# Shaping a minibinder for ribosomal protein bL25

A lone tyrosine lies among the strands of this site on Clostridium large ribosomal subunit protein bL25, which mixes hydrophobic, polar and charged side chains. Our binder has 63 residues.

Target sequence: MEELNLTKRIKTASHGARKVRREGKIPGVIYGKEIGNEIFTLDESALLKEISASGEHGIVKFNLDGRKGNAVIKEIQRNALGNKAIHVDFEEVAANDIMHTEVLIKIVGKGILESKGLILQTQRDLVKVSCKAKDLPKDVELDVSNGQAGTVYTFKDLKFAEGIEVLDDLSTVIGSISEEEKAKEEETE

Starting binder: NKGEINMDEADKETLKGYIRLYERNLERLERSEGKSIEEVIQIIKELKQAVEWIIDLLEEAAQ

Co-folded model of the target and the binder:
């Protein structure tokens, strides 16, 4: 996870919110116990890359003119098409603070199932966890390559590093494996 | 001298951001039980700063 470089904004004609957006940067606000209240700019491309890596509710590392820390993405304001970020809110978190967040469940081995005529029907792709901000994983892998028809995966099947606790009910279903039904290809009505 | 305020979608979202920042600090002040006078004064300074950013945005939008 790479640092987001935030540049403090000060009020001048050259640093107005409209000018910042025309230059390909996004205005934002950050707040927290240590950092207080700050307004900043950052490159839109850097933010979008981090969202792709960590999710829209993830923790980011930041460097605000030499002051480093961790923040949670509180809100991202987007244009009407959803393809451009126009403002972002960060909230500072301390590295050792316990936080509750969602982690992406990454399915591994799905192609092997399909080669056996099996299909994984998924119902969830996120799991709520509690951990220190510094220990937040990017994702958690669920290997389904050895599954068979009737196999049901639950949050109990997820393996997390030490220090990460699952907040959701462990019996919650992630997905199940079934046989592909070939009769569908012969539909005539 | 100054015209009507003219805000596009991006200006409005930025304004909403500053308002959220103001509201967060107001909540911190409302929950100031047990805080030192220095801490409370700092929160008030942060409230003032948020208002100044709102005003700056509105002045920019009137140009």

Every structure and change in binding here comes from a computer's assessment of predicted interfaces, not from measurement. Substitutions are in the binder, and each variant is built from and compared with the best design so far.

## The binder's helices

What does changing tryptophan 53 to tyrosine do in helix 2?

Result: Predicted binding stays about the same. Neither this variant nor the starting design can be placed reliably on the target, leaving no contacts to compare.

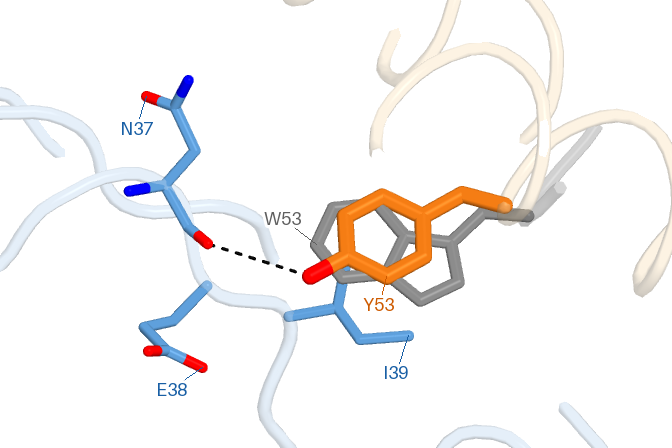
Tryptophan 53 to tyrosine, old side chain gray and new orange, with target Asn37, Glu38 and Ile39 in blue. Each close-up shows one of several predicted models, with close polar atoms joined by dashes; a bond that most other predictions lack is treated as absent in the text.

How about glutamate 59 to aspartate, in the same helix?

Result: The shorter acid leaves predicted binding essentially unchanged, and the binder's placement remains uncertain.

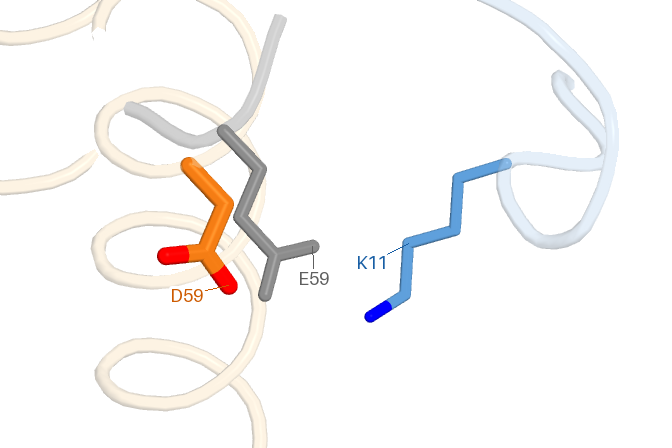
Glutamate 59 to aspartate, with target Lys11.

What follows from changing threonine 14 to serine in helix 1?

Result: This substitution is predicted to boost binding greatly and is carried forward. The binder now has a credible position, with Ser14 hydrogen-bonding to target Arg9. Serine keeps threonine's hydroxyl but lacks its methyl group, which may have crowded the interface.

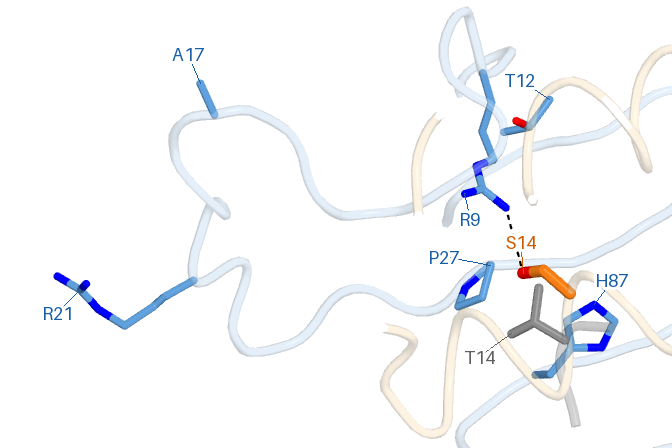
Threonine 14 to serine, with target Arg9, Thr12 and Pro27.

With Ser14 in place, how does tryptophan 53 to tyrosine fare?

Result: The variant is predicted to bind more weakly. Tryptophan rests against target Thr12, Asn37, Glu38 and Ile39, whereas tyrosine keeps only Ile39. New contacts elsewhere, including a hydrogen bond from binder Gln49 to the backbone of target Asn37, apparently cannot replace the broader ring.

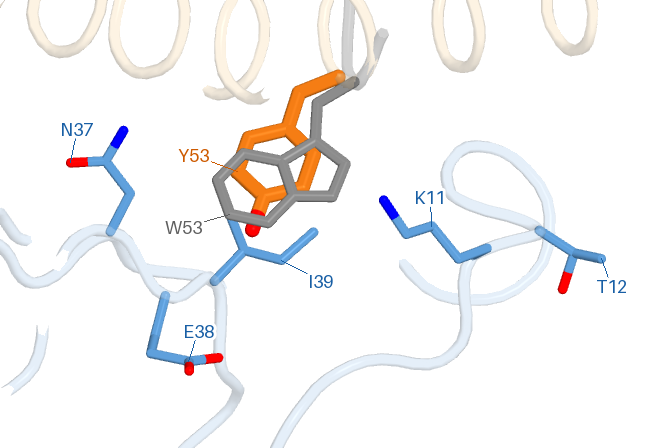
Tryptophan 53 to tyrosine, with target Thr12, Asn37, Glu38 and Ile39.

What if we change tyrosine 18 to leucine in helix 1?

Result: Leucine is predicted to diminish binding sharply. Tyrosine hydrogen-bonds to target Arg9 and the Thr12 backbone while lying against Thr12, Val29 and Ile39. Leucine has no hydroxyl and only grazes Val29 and Ile39, suggesting that both reach and a polar tip matter.

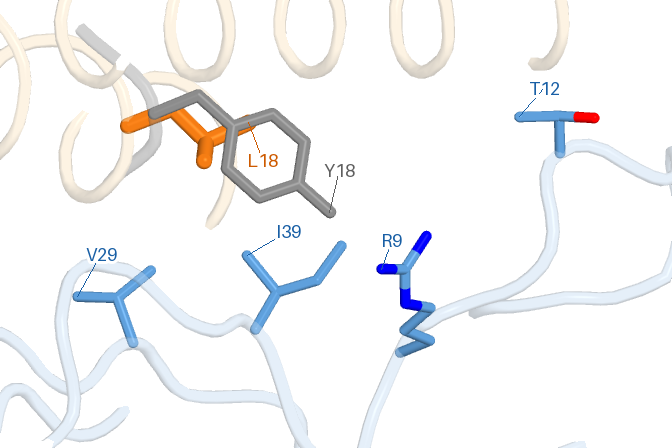
Tyrosine 18 to leucine, with target Arg9, Thr12, Val29 and Ile39.

## The binder's loop and helix 2

What does aspartate 8 to alanine do in the loop before helix 1?

Result: This variant is predicted to bind far more weakly. Both side chains merely brush target Ser14, and alanine also brushes Arg18, so local contacts explain little. Farther away, binder Asp56 and Glu60 lose contacts with target Thr12.

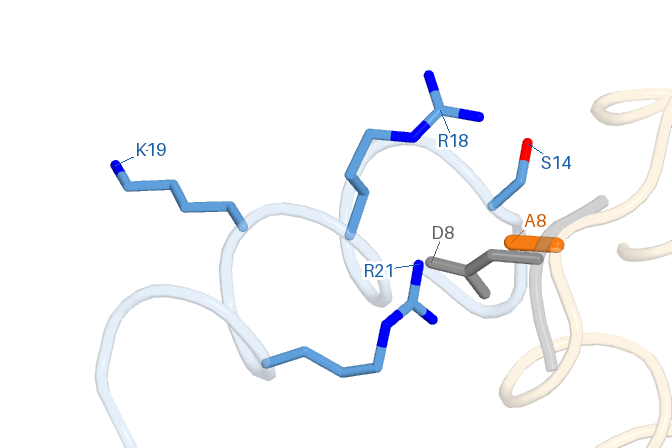
Aspartate 8 to alanine, with target Ser14 and Arg18.

And glutamine 49 to serine, in helix 2?

Result: The substitution is predicted to diminish binding greatly. Glutamine only skims target Asn37, yet with serine the binder has no reliable placement. So faint a contact does not explain the loss.

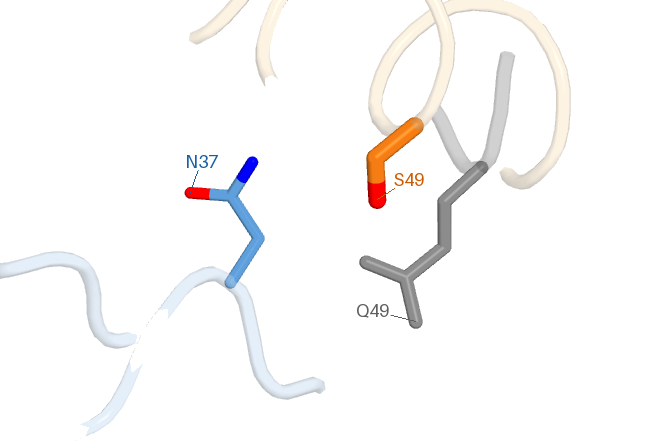
Glutamine 49 to serine, with target Asn37.

Back in the loop, how does aspartate 8 to leucine compare?

Result: Much weaker binding is predicted. Where aspartate grazes target Ser14, leucine settles against Arg18, but binder Glu60 loses hydrogen bonds to target Thr12 and the Ala13 backbone. Aspartate may stabilize the start of helix 1 or complement nearby positive charges, roles that neither alanine nor leucine fills.

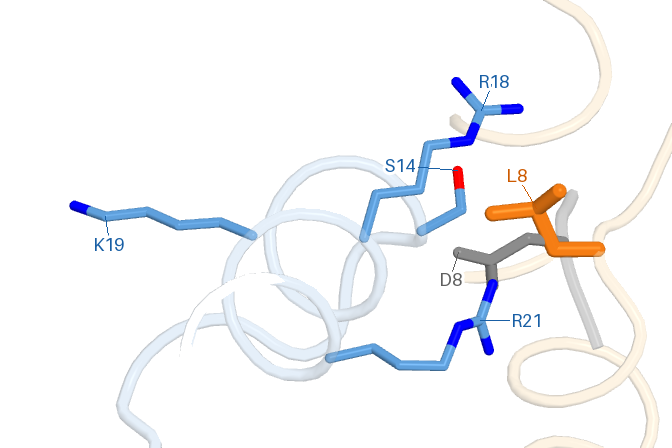
Aspartate 8 to leucine, with target Ser14, Arg18 and Arg21.

## Across the target's strands

What comes of changing alanine 10 to tyrosine in helix 1?

Result: The variant is predicted to bind more tightly and becomes the best design so far. Alanine meets only target Pro27, while tyrosine also reaches Arg21 and Ile86. This wider packing seems to outweigh the contacts that helix 2 loses with target Thr12.

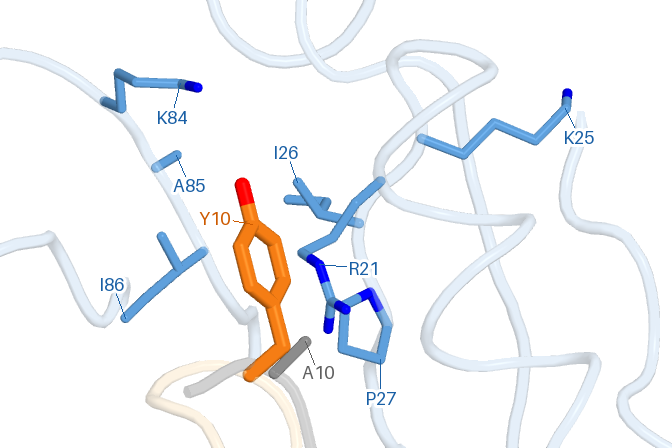
Alanine 10 to tyrosine, with target Arg21, Pro27 and Ile86.

Farther along helix 1, what does arginine 24 to glutamate do?

Result: Reversing the charge is predicted to diminish binding. Both side chains lean on target Tyr31, but only arginine forms a salt bridge with Glu91. Replacing that attraction with like charges probably accounts for the loss.

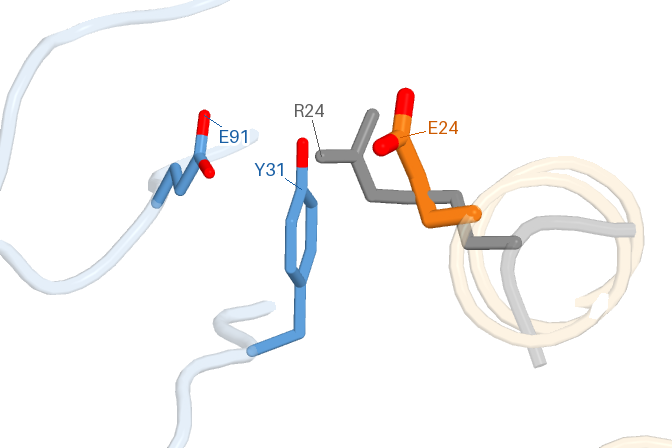
Arginine 24 to glutamate, with target Tyr31 and Glu91.

How does the design respond to changing tyrosine 10 to glutamate?

Result: It is predicted to bind much more weakly. The ring's packing against target Arg21, Pro27 and Ile86 gives way to glancing contacts with target Ser14 and Ile86, and binder Asp8 loses its salt bridge to Arg21. A carboxylate likely suits the nonpolar part of this patch poorly.

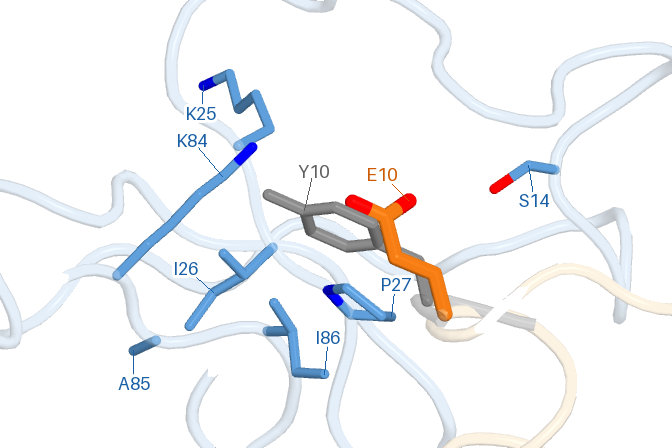
Tyrosine 10 to glutamate, with target Ser14, Pro27 and Ile86.

What about tryptophan 53 to histidine?

Result: Histidine is predicted to diminish binding. Like tyrosine at this position, it keeps target Ile39 but gives up Thr12, Asn37 and Glu38. A single ring appears too small to span this surface.

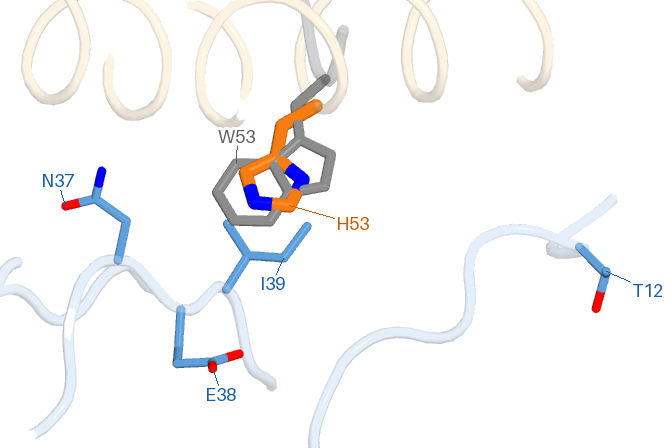
Tryptophan 53 to histidine, with target Thr12, Asn37, Glu38 and Ile39.

What happens on changing arginine 20 to asparagine in helix 1?

Result: The variant is predicted to bind far more weakly. Arginine forms a salt bridge with target Asp89. With neutral asparagine the whole binder's position becomes uncertain, suggesting that this charge pair helps anchor it.

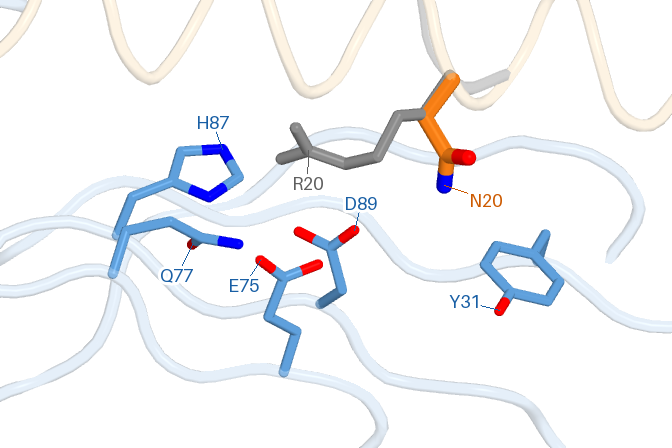
Arginine 20 to asparagine, overlaid on the earlier design's pose, with target Tyr31, Glu75 and Asp89.

Does arginine 20 to threonine behave differently?

Result: It too is predicted to diminish binding greatly. Threonine just brushes target Tyr31 and Asp89, with no salt bridge. Both replacements are shorter and uncharged, so they cannot separate the value of length from that of charge.

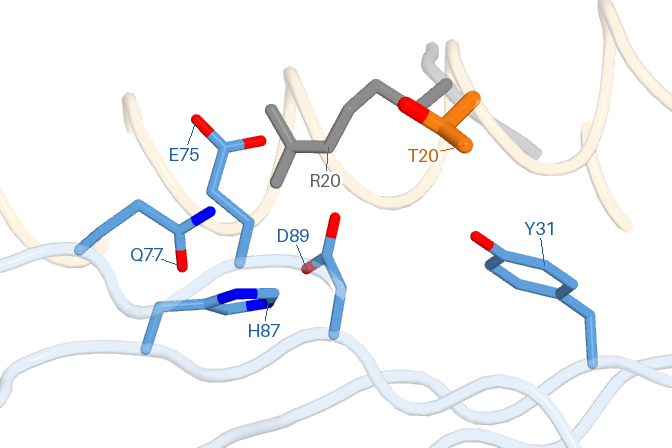
Arginine 20 to threonine, with target Tyr31 and Asp89.

Where does changing tyrosine 10 to tryptophan lead?

Result: Predicted binding is about level, so Tyr10 stays. Tryptophan keeps target Pro27 and trades Arg21 and Ile86 for Arg9, Arg22, Lys25, Ile26 and Thr41. Either aromatic side chain seems to serve, and touching more residues brings no clear advantage.

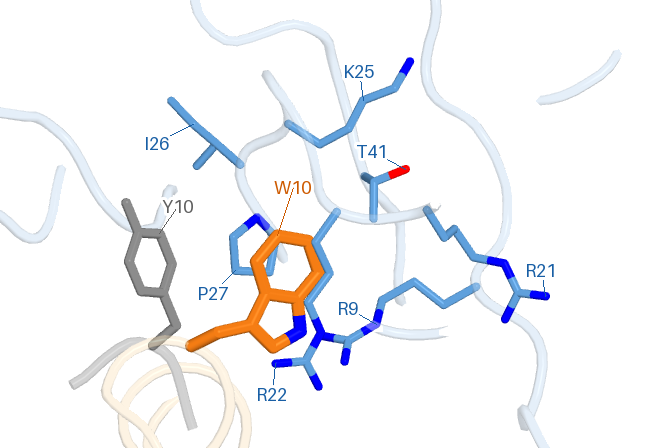
Tyrosine 10 to tryptophan, with target Arg9, Arg22, Ile26 and Pro27.

## In and around the contact face

What is the effect of alanine 50 to valine in helix 2?

Result: Valine is predicted to boost binding and is carried forward. Neither residue makes lasting contact with the target, so the added bulk may act by adjusting how the helices sit. Binder Glu46 gains a hydrogen bond to target Asn37, and binder Ser14 regains one to Arg9 that had lapsed. Binder Asp8 switches its salt bridge from target Arg21 to Arg22, while some packing against Arg21 and Asn37 is lost.

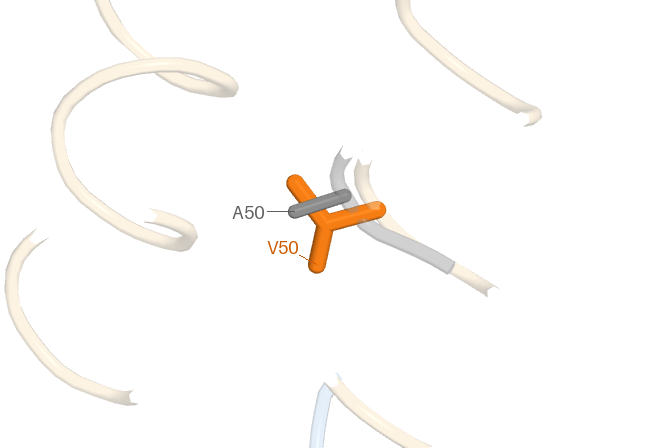
Alanine 50 to valine, with no target residue near enough to draw.

What does tyrosine 18 to glycine do?

Result: This variant is predicted to bind much more weakly. Removing the side chain erases the hydrogen bond to target Arg9 and the packing against Val29 and Ile39. As with leucine, lost reach and polarity are the likely causes, and glycine may also loosen the helix.

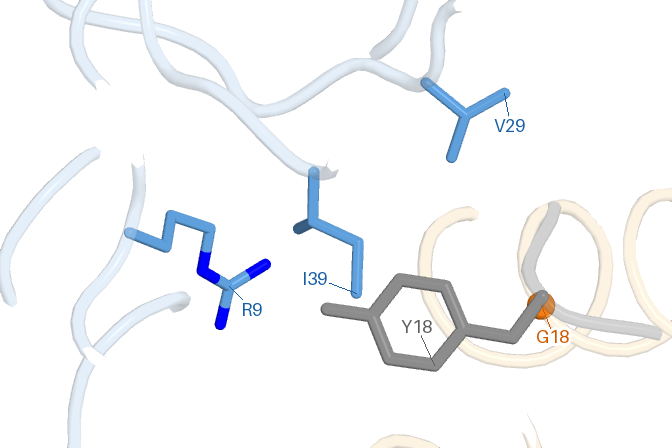
Tyrosine 18 to glycine, with target Arg9, Val29 and Ile39.

With Val50 present, how does tyrosine 10 to glutamate fare?

Result: Weaker binding is predicted. Glutamate keeps contact with target Arg22 and Pro27 and adds a salt bridge to Arg22, but loses Ile26 and Ile86. The charge pair may explain why the penalty is milder than before, though it apparently cannot replace the ring.

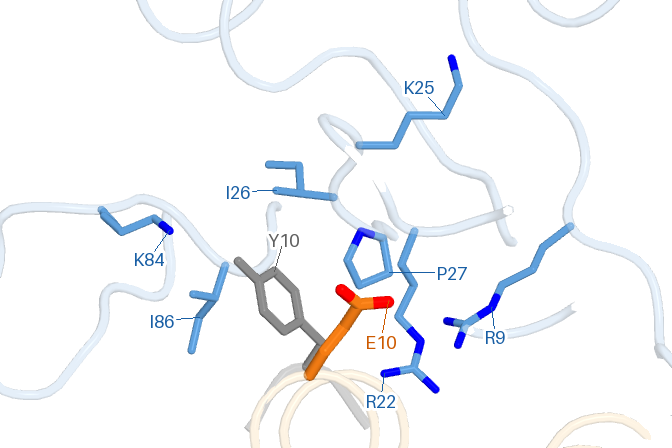
Tyrosine 10 to glutamate, with target Arg22, Ile26, Pro27 and Ile86.

## The whole interface

The best design overall combines threonine 14 to serine, alanine 10 to tyrosine and alanine 50 to valine. It is predicted to bind far more tightly than the starting design, with a confidently modelled interface.

Final binder: NKGEINMDEYDKESLKGYIRLYERNLERLERSEGKSIEEVIQIIKELKQVVEWIIDLLEEAAQ

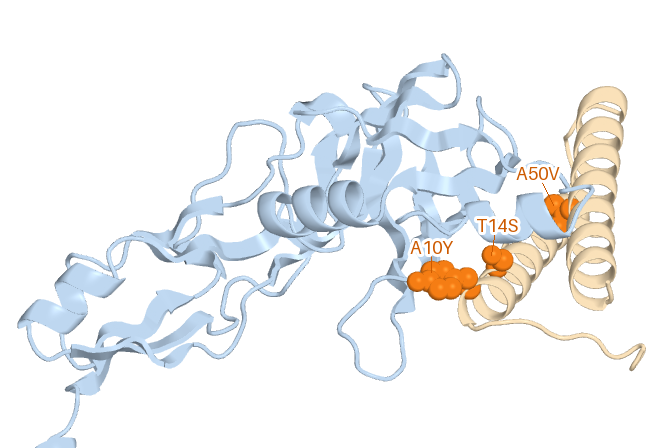
The final complex, with the target pale blue, the binder pale orange and side chains that differ from the start as orange spheres.

On the binder, the predictions favor three aromatic side chains: tyrosine or tryptophan at 10 over target Pro27, tyrosine at 18 reaching target Arg9, Val29 and Ile39, and tryptophan at 53 across target Asn37, Glu38 and Ile39. Around them, they favor a small serine at 14 facing target Arg9, arginine at 20 for target Asp89, arginine at 24 beside target Tyr31, and aspartate at 8 near target Arg22. Valine at 50 appears to help indirectly.

The predictions argue against shrinking the rings at 18 and 53, placing glutamate at 10 or 24, making position 8 nonpolar, or putting a short neutral residue at 20. They also favor glutamine over serine at 49, a reminder that a faint contact does not make a position free to change.